# Reshaping a minibinder against streptococcal phosphopentomutase

Our starting design was a minibinder of 70 residues in three helices, with its second helix lying across the target, phosphopentomutase from Streptococcus.

The target sequence: MTDYILLLRGINVGGHHKVSMAILKSQLEEASFEAVSSYINSGNLLFSSDLLEKEIITRIKSIFENDYDFPIPFLLLNKADYQEEFSQLPDWWSKDHFRKNVLFFLPTTEKEMIDQFMNQLDLKTGEVLYRGQFALYWTIDKEENYAKSYYHSQLAKQKLYKEVSIRNGKTSLYLATT

The starting binder: MLSPEEEALLRQLVDNIIDAYGDEDIDEEDFDNSFMEGYYRYRQEYGLEDYVKAYDFAIEYYREVMRERQ

Here is the predicted structure of the unmutated complex.
């Protein structure tokens, strides 16, 4: 029995692509996933399964293809693997910051795209970023530095932006500790 | 600066973000990420080019709405 984290991208945005967490939870339970729970409307689901990861992904794709009339990009994390990465984040991550965000890679995210993004980064005053295996971990120290940050002014213009699912520090911690 | 039409569009986007969370207890970090996603959709449709200016207006409106809810 393995614990998984399912993160969706681009749902419930600006009145579009509506996905009920209660309905999705039921759909996952009907697909035989165990101990299904959800956390907030941005599409964070936790469950357990004995299935091979490929089979889990196939069942989730089937739900999304059969029951929704719009695409739902998603990623699936082994919870223990994410917890290990989270536990090994640099010391600065745990400090008090104005904003913290985790940019989780979608399955379609190519290493070359991440490499190009990292090579072109122009981090500003108070802005720090760490590249993990599953995500980029970003912080900005102060509100006055946020307005000028690379994240705030440039991130959404980058190709990588559409290839990540973003969660704040509070949610990323919840996913690592539940 | 922002036209009255641009301000109206940004208020609608913020209202839609707040409504999408419903009764959930969201904070400014949740708002920031939702606004970034929604803004770039609106940018393509309505030609809003200055993200930082749009955000400055939107975050002040968001704060006003959330104060009224409490």
């Amino acid at each position: 029995m393995t614990d998984y984290i399912l993160l969706l991208r681009g749902i419930n945005v600006g009145g579009h692509h509506k996905v009920s967490m209660a309905i999705l939870k039921s759909q996952l339970e009907e697909a035989s996933f165990e101990a299904v729970s959800s956390y907030i409307n941005s599409g964070n689901l936790l469950f357990s399964s004995d299935l091979l990861e490929k089979e889990i992904i196939t069942r989730i794709k089937s739900i999304f293809e059969n029951d929704y009339d719009f695409p739902i990009p998603f990623l699936l994390l082994n919870k223990a693997d994410y917890q290990e990465e989270f536990s090994q984040l640099p010391d600065w991550w745990s400090k008090d910051h104005f904003r913290k965000n985790v940019l989780f890679f979608l399955p379609t995210t190519e290493k070359e795209m991440i490499d190009q993004f990292m090579n072109q980064l122009d981090l500003k005053t108070g802005e720090v970023l760490y590249r993990g295996q599953f995500a980029l971990y970003w912080t900005i120290d102060k509100e006055e530095n946020y307005a000028k940050s690379y994240y705030h002014s440039q991130l959404a213009k980058q190709k990588l932006y559409k290839e990540v699912s973003i969660r704040n520090g509070k949610t990323s911690l919840y996913l690592a500790t539940t | 600066m922002l036209s009255p039409e641009e301000e109206a569009l940004l208020r609608q986007l913020v209202d839609n973000i707040i409504d999408a969370y419903g009764d959930e207890d969201i904070d400014e970090e949740d708002f920031d990420n939702s606004f970034m996603e929604g803004y770039y959709r609106y940018r393509q449709e309505y030609g809003l080019e200055d993200y930082v200016k749009a955000y400055d207006f939107a975050i002040e409106y968001y704060r006003e709405v959330m104060r009224e809810r409490q």

Acidic side chains in and just before helix 2 paired with target Arg9, Arg99 and Lys170. Helix 1 reached the target loops at Gly14 and Asn41, while helix 3 rested against target Tyr146 and His152. Every structure and binding outcome here was computed, not measured.

## Variant 1

We began with glutamine in place of Ala20, leucine in place of Glu37 and aspartate in place of Arg63. This variant was predicted to bind far less strongly than the start. Binder Glu37 and Arg63 had formed salt bridges with target Arg9 and Glu143. Removing those pairings may have hurt, but no reliable pose emerged to inspect.

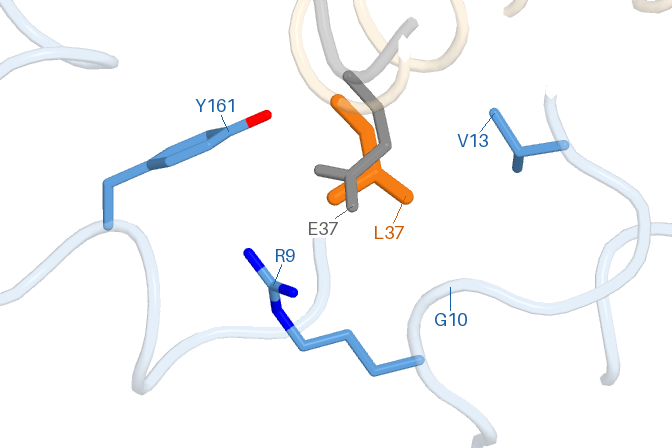
Leucine (orange) in place of Glu37 (gray), with target Arg9, Val13 and Tyr161 (blue). Throughout, dashed lines are the polar contacts of just the one model drawn; some don't hold up in repeat predictions, and the text doesn't count them.

## Variant 2

Tryptophan in place of Tyr21, aspartate in place of Tyr40 and tyrosine in place of Arg41 together enhanced predicted affinity. On helix 2, Arg41 had lacked a steady partner, whereas tyrosine lay against target Val13, His16 and His17 and hydrogen-bonded to His16. Position 40 traded target Ala156 for Tyr161 and a salt bridge with Lys162, and position 21 shifted from target Asn41 to Ile40. This became the parent sequence, the base for subsequent swaps.

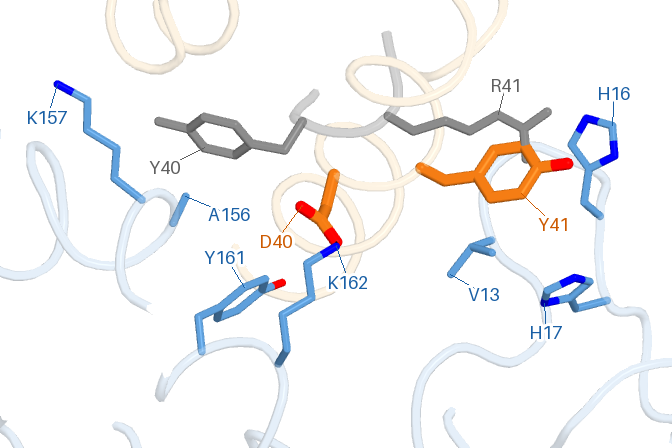
Tyrosine in place of Arg41 and aspartate in place of Tyr40, with target His16, His17 and Lys162.

## Variant 3

Consider isoleucine in place of Glu37, aspartate in place of Gln44 and glutamine in place of Tyr55. Relative to the parent sequence, predicted affinity was lowered. Isoleucine still touched target Val13, but its hydrocarbon side chain could not hydrogen-bond to the Gly10 backbone. On helix 3, glutamine lost the ring's contact with target Tyr146.

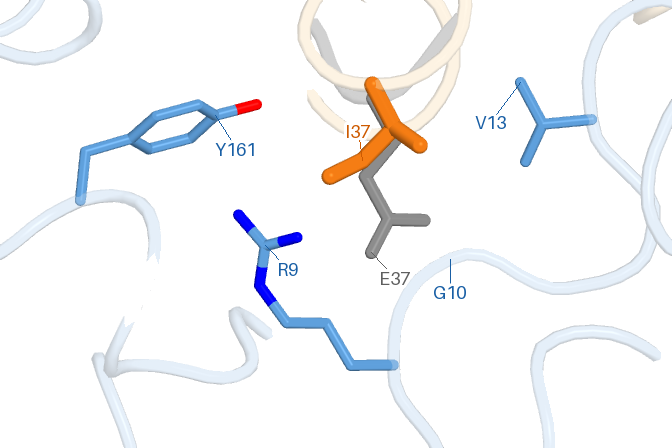
Isoleucine in place of Glu37, with target Gly10 and Val13.

## Variant 4

The binder received lysine in place of Ala20, phenylalanine in place of Glu29 and glutamate in place of Tyr55. What followed was severe impairment of predicted binding. Glu29 had lain against target Arg99 and Asn168, and Tyr55 against target Tyr146 and His152. Without a trustworthy new pose, the cause stayed open.

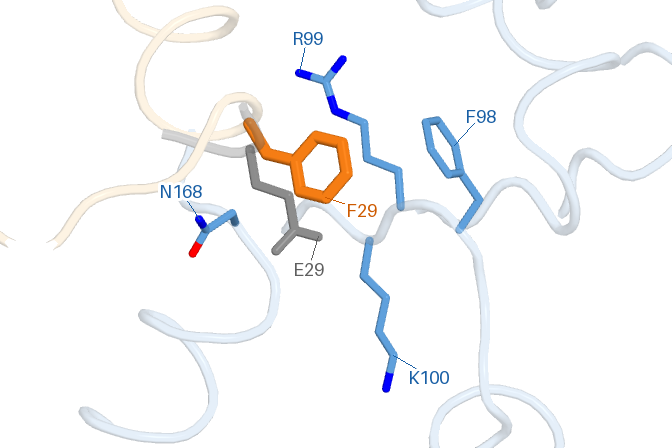
Phenylalanine in place of Glu29, with target Arg99 and Asn168.

## Variant 5

With aspartate in place of Glu29, serine in place of Asp32 and aspartate in place of Asn33, modelled binding was worse. Binder Asp29 gained a salt bridge to target Arg99, but position 32 and binder Glu28 lost theirs. Asp33 kept the hydrogen bond to target Asn101. Poorer charge pairing around the arginine may have contributed.

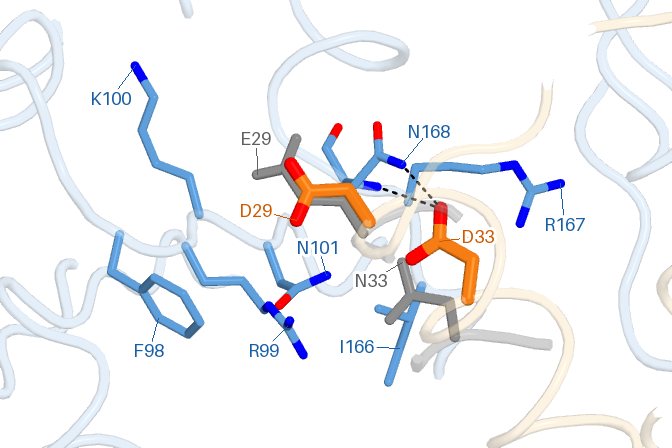
Aspartates in place of Asn33 and Glu29, with target Arg99, Asn101 and Asn168.

## Variant 6

Against the parent sequence, the variant with glutamine in place of Asp27 and alanines in place of Glu37 and Asp40 ranked lower for predicted binding. Stripping these carboxylates removed, respectively, a salt bridge to target Lys170, a hydrogen bond to target Gly10 and a salt bridge to target Lys162.

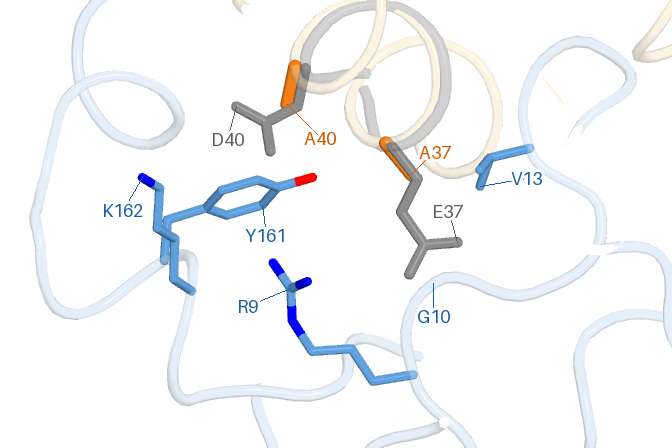
Alanines in place of Glu37 and Asp40, with target Gly10, Tyr161 and Lys162.

## Variant 7

Next came serine in place of Ala20, histidine in place of Asn33 and phenylalanine in place of Tyr41. The variant was predicted to bind less strongly than the parent sequence. Histidine exchanged target Asn101 for Ile166. Phenylalanine preserved the ring's packing without the hydrogen bond to target His16, and serine added a bond to target Asn41.

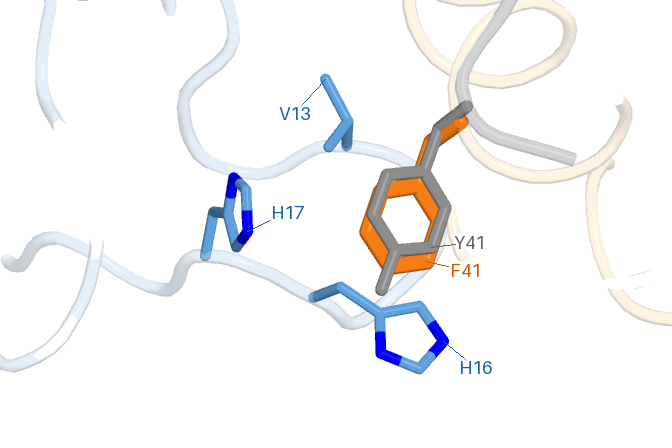
Phenylalanine in place of Tyr41, with target Val13, His16 and His17.

## Variant 8

Leucine in place of Glu24, tyrosine in place of Asp32 and lysine in place of Arg63 sharply reduced computed affinity. Tyrosine settled against target Tyr146 and Tyr151, abandoning the salt bridge with Arg99. Lysine, though still positive, did not hold target Glu143, perhaps for want of arginine's reach.

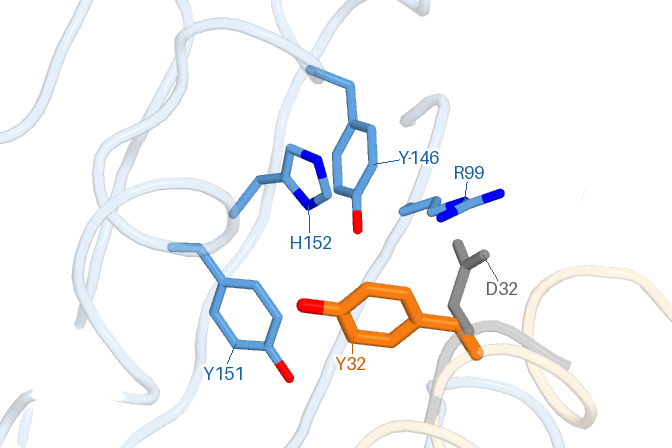
Tyrosine in place of Asp32, with target Arg99, Tyr146 and Tyr151.

## Variant 9

Take arginine in place of Glu28, glutamine in place of Glu29 and serine in place of Asp30. Predicted affinity fell steeply. At the start of helix 2, position 28 now set a positive charge beside its former partner, target Arg99. Binder positions 27 and 30 also lost their salt bridges to target Lys170, suggesting that this basic patch needed an acidic counterpart.

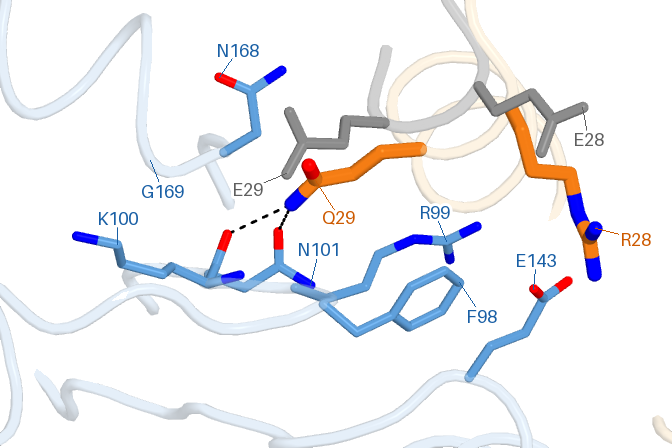
Glutamine in place of Glu29 and arginine in place of Glu28, with target Arg99, Asn101 and Asn168.

## Variant 10

The binder was changed by tyrosines in place of Trp21 and Asp40 and phenylalanine in place of Tyr41. There was little net effect on predicted binding. Tyr40 replaced the salt bridge to target Lys162 with packing and a hydrogen bond, while Phe41 stayed against target His16 and His17. Since positions 21 and 40 had reverted, a ring at 41 probably explained much of the gain in variant 2.

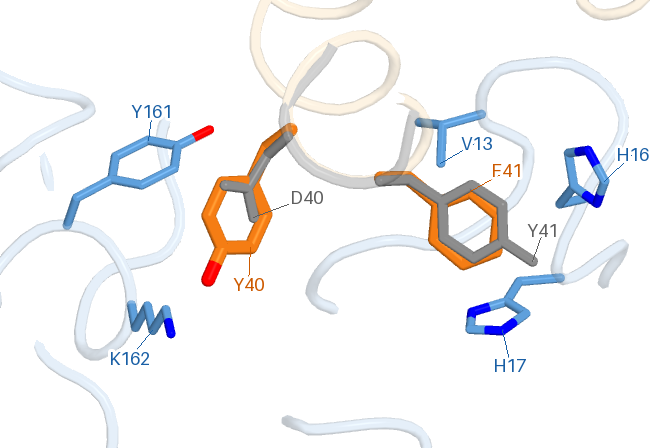
Phenylalanine in place of Tyr41 and tyrosine in place of Asp40, with target His16, His17 and Lys162.

## Variant 11

With asparagine in place of Asp32, aspartate in place of Glu37 and arginine in place of Tyr42, modelled binding was essentially unaffected. Asn32 held target Arg99 through a hydrogen bond instead of a salt bridge. Asp37 retained the bond to target Gly10 and paired with Arg167, possibly offsetting position 42's lost hold on target Gly14.

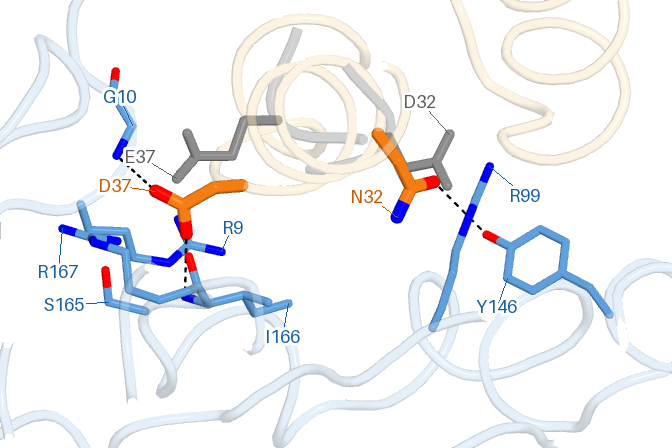
Aspartate in place of Glu37 and asparagine in place of Asp32, with target Gly10, Arg99 and Arg167.

## Variant 12

The variant with glycine in place of Asn16, serine in place of Asp32 and lysine in place of Glu37 ranked far below the parent sequence for predicted binding. Lysine lost the bond to target Gly10 and approached Arg167, where repulsion was likely. Glycine gave up the hydrogen bond to target Gly14, and serine the salt bridge to target Arg99.

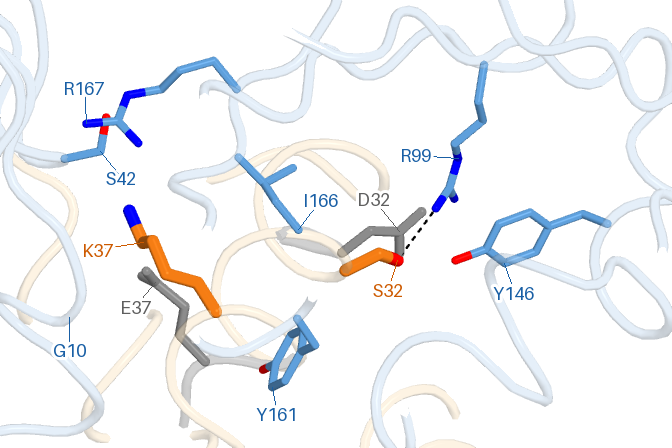
Lysine in place of Glu37 and serine in place of Asp32, with target Gly10, Arg99 and Arg167.

## Variant 13

Here we had glutamine in place of Glu28, asparagine in place of Asp40 and aspartate in place of Val52. The variant was expected to bind much less strongly. The amides lost salt bridges to target Arg99 and Lys162, although variant 11 had shed the latter without net cost. On helix 3, aspartate forfeited valine's packing against target Ser153.

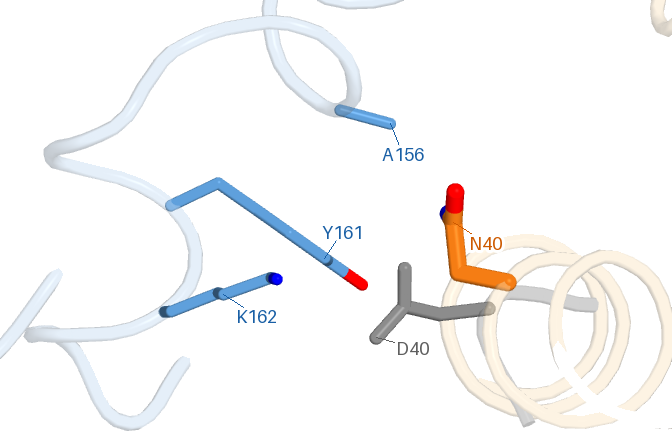
Asparagine in place of Asp40, with target Tyr161 and Lys162.

## Variant 14

Isoleucines in place of Trp21 and Glu29, with glutamine in place of Tyr51, greatly reduced predicted affinity. Nonpolar Ile29 lost touch with target Arg99 and Asn168, and neighboring binder acids lost or changed partners. Ile21 met target Asn41 instead of Ile40, while Gln51 replaced ring packing against target His152 with a bond to its backbone.

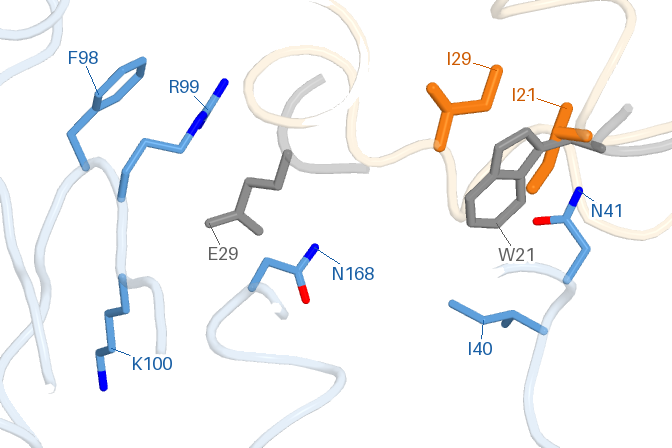
Isoleucines in place of Trp21 and Glu29, with target Ile40, Asn41, Arg99 and Asn168.

## Variant 15

Now consider asparagine in place of Asp30, glutamine in place of Glu37 and tryptophan in place of Arg43. Predicted affinity stayed about level. Asn30 lost the salt bridge to target Lys170 but still bonded to Asn168, and Gln37 found the backbone of target Ile166. Tryptophan made no lasting contact, though it removed a positive charge near target Lys162.

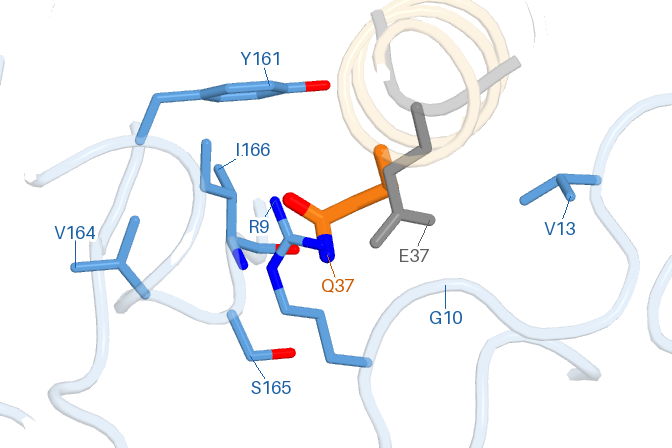
Glutamine in place of Glu37, with target Gly10, Ser165 and Ile166.

## Variant 16

The binder took aspartate in place of Ala20, glutamine in place of Glu24 and aspartate in place of Glu29. What followed was enhanced predicted binding. On helix 1, Ala20 had offered only a backbone bond to target Asn41. Aspartate also touched target Asn12 and hydrogen-bonded to Gly14 and Gly15, whose backbone NH groups suit a carboxylate.

Gln24 preserved the old contacts, and Asp29 took over binder Glu28's salt bridge to target Arg99. Asp20 seemed the likeliest contributor, but was never tested alone. All three swaps entered the parent sequence.

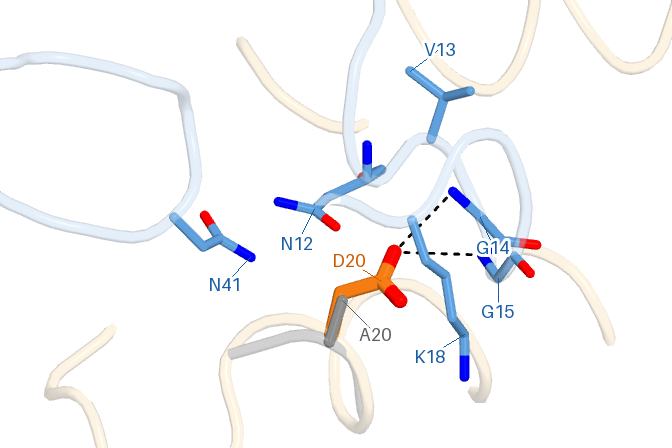
Aspartate in place of Ala20, with target Asn12, Gly14, Gly15 and Asn41.

## Variant 17

With glutamine in place of Asn33, glutamate in place of Asp40 and tryptophan in place of Tyr42, computed binding was worse than for the new parent sequence. The longer Gln33 lost target Asn101, and binder Tyr41 lost its bond to target His16. Yet Glu40 paired with target Arg9 instead of Lys162, and Trp42 kept tyrosine's partners, so the contacts gave no clear explanation.

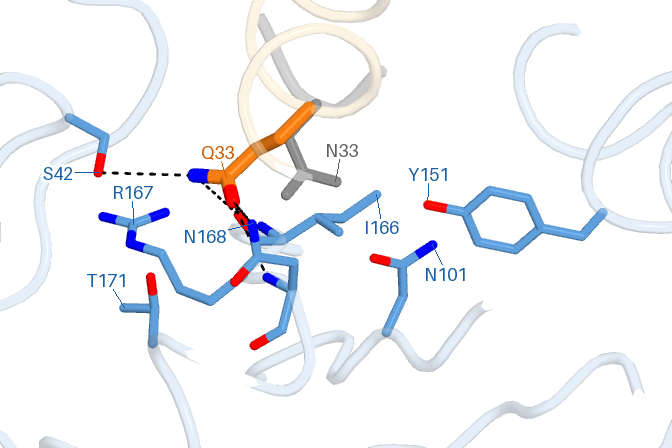
Glutamine in place of Asn33, with target Asn101, Ile166 and Asn168.

## What this target wants from a binder

The best design was variant 16, predicted to bind far better than the start. It carried Trp21, Asp40 and Tyr41 from variant 2, plus Asp20, Gln24 and Asp29.

Its sequence: MLSPEEEALLRQLVDNIIDDWGDQDIDEDDFDNSFMEGYDYYRQEYGLEDYVKAYDFAIEYYREVMRERQ

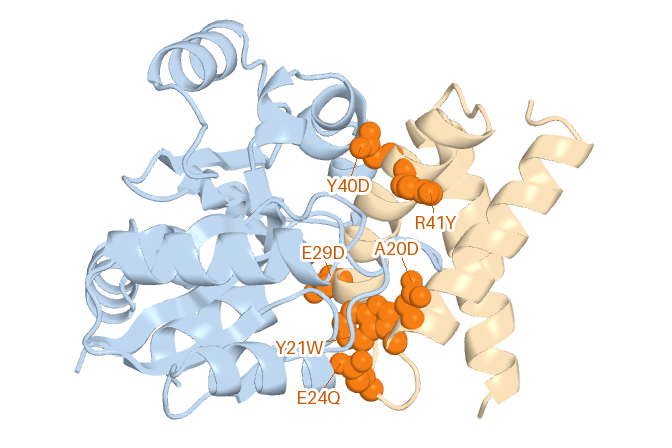
The final complex, with the target pale blue, the binder pale orange and side chains that differ from the start as orange spheres.

Because swaps came in groups, the lessons for single positions remained inferences. The predictions favored an acidic stretch at binder positions 27 to 32, facing target Arg99 and Lys170, with asparagine tolerated at 30 or 32. They also favored aspartate at 20 beside the target's glycine loop, and an aromatic ring at 41 against target His16 and His17. Binder position 37 suited an acid or amide able to bond to the target backbone, while 40 accepted aspartate or tyrosine.

The predictions further favored keeping binder Asn33, the helix 3 tyrosines at 51 and 55 against target His152, and Arg63 opposite target Glu143. They argued against positive charge at binder positions 28 and 37, near target arginines, and against hydrophobic side chains at 29 and 37.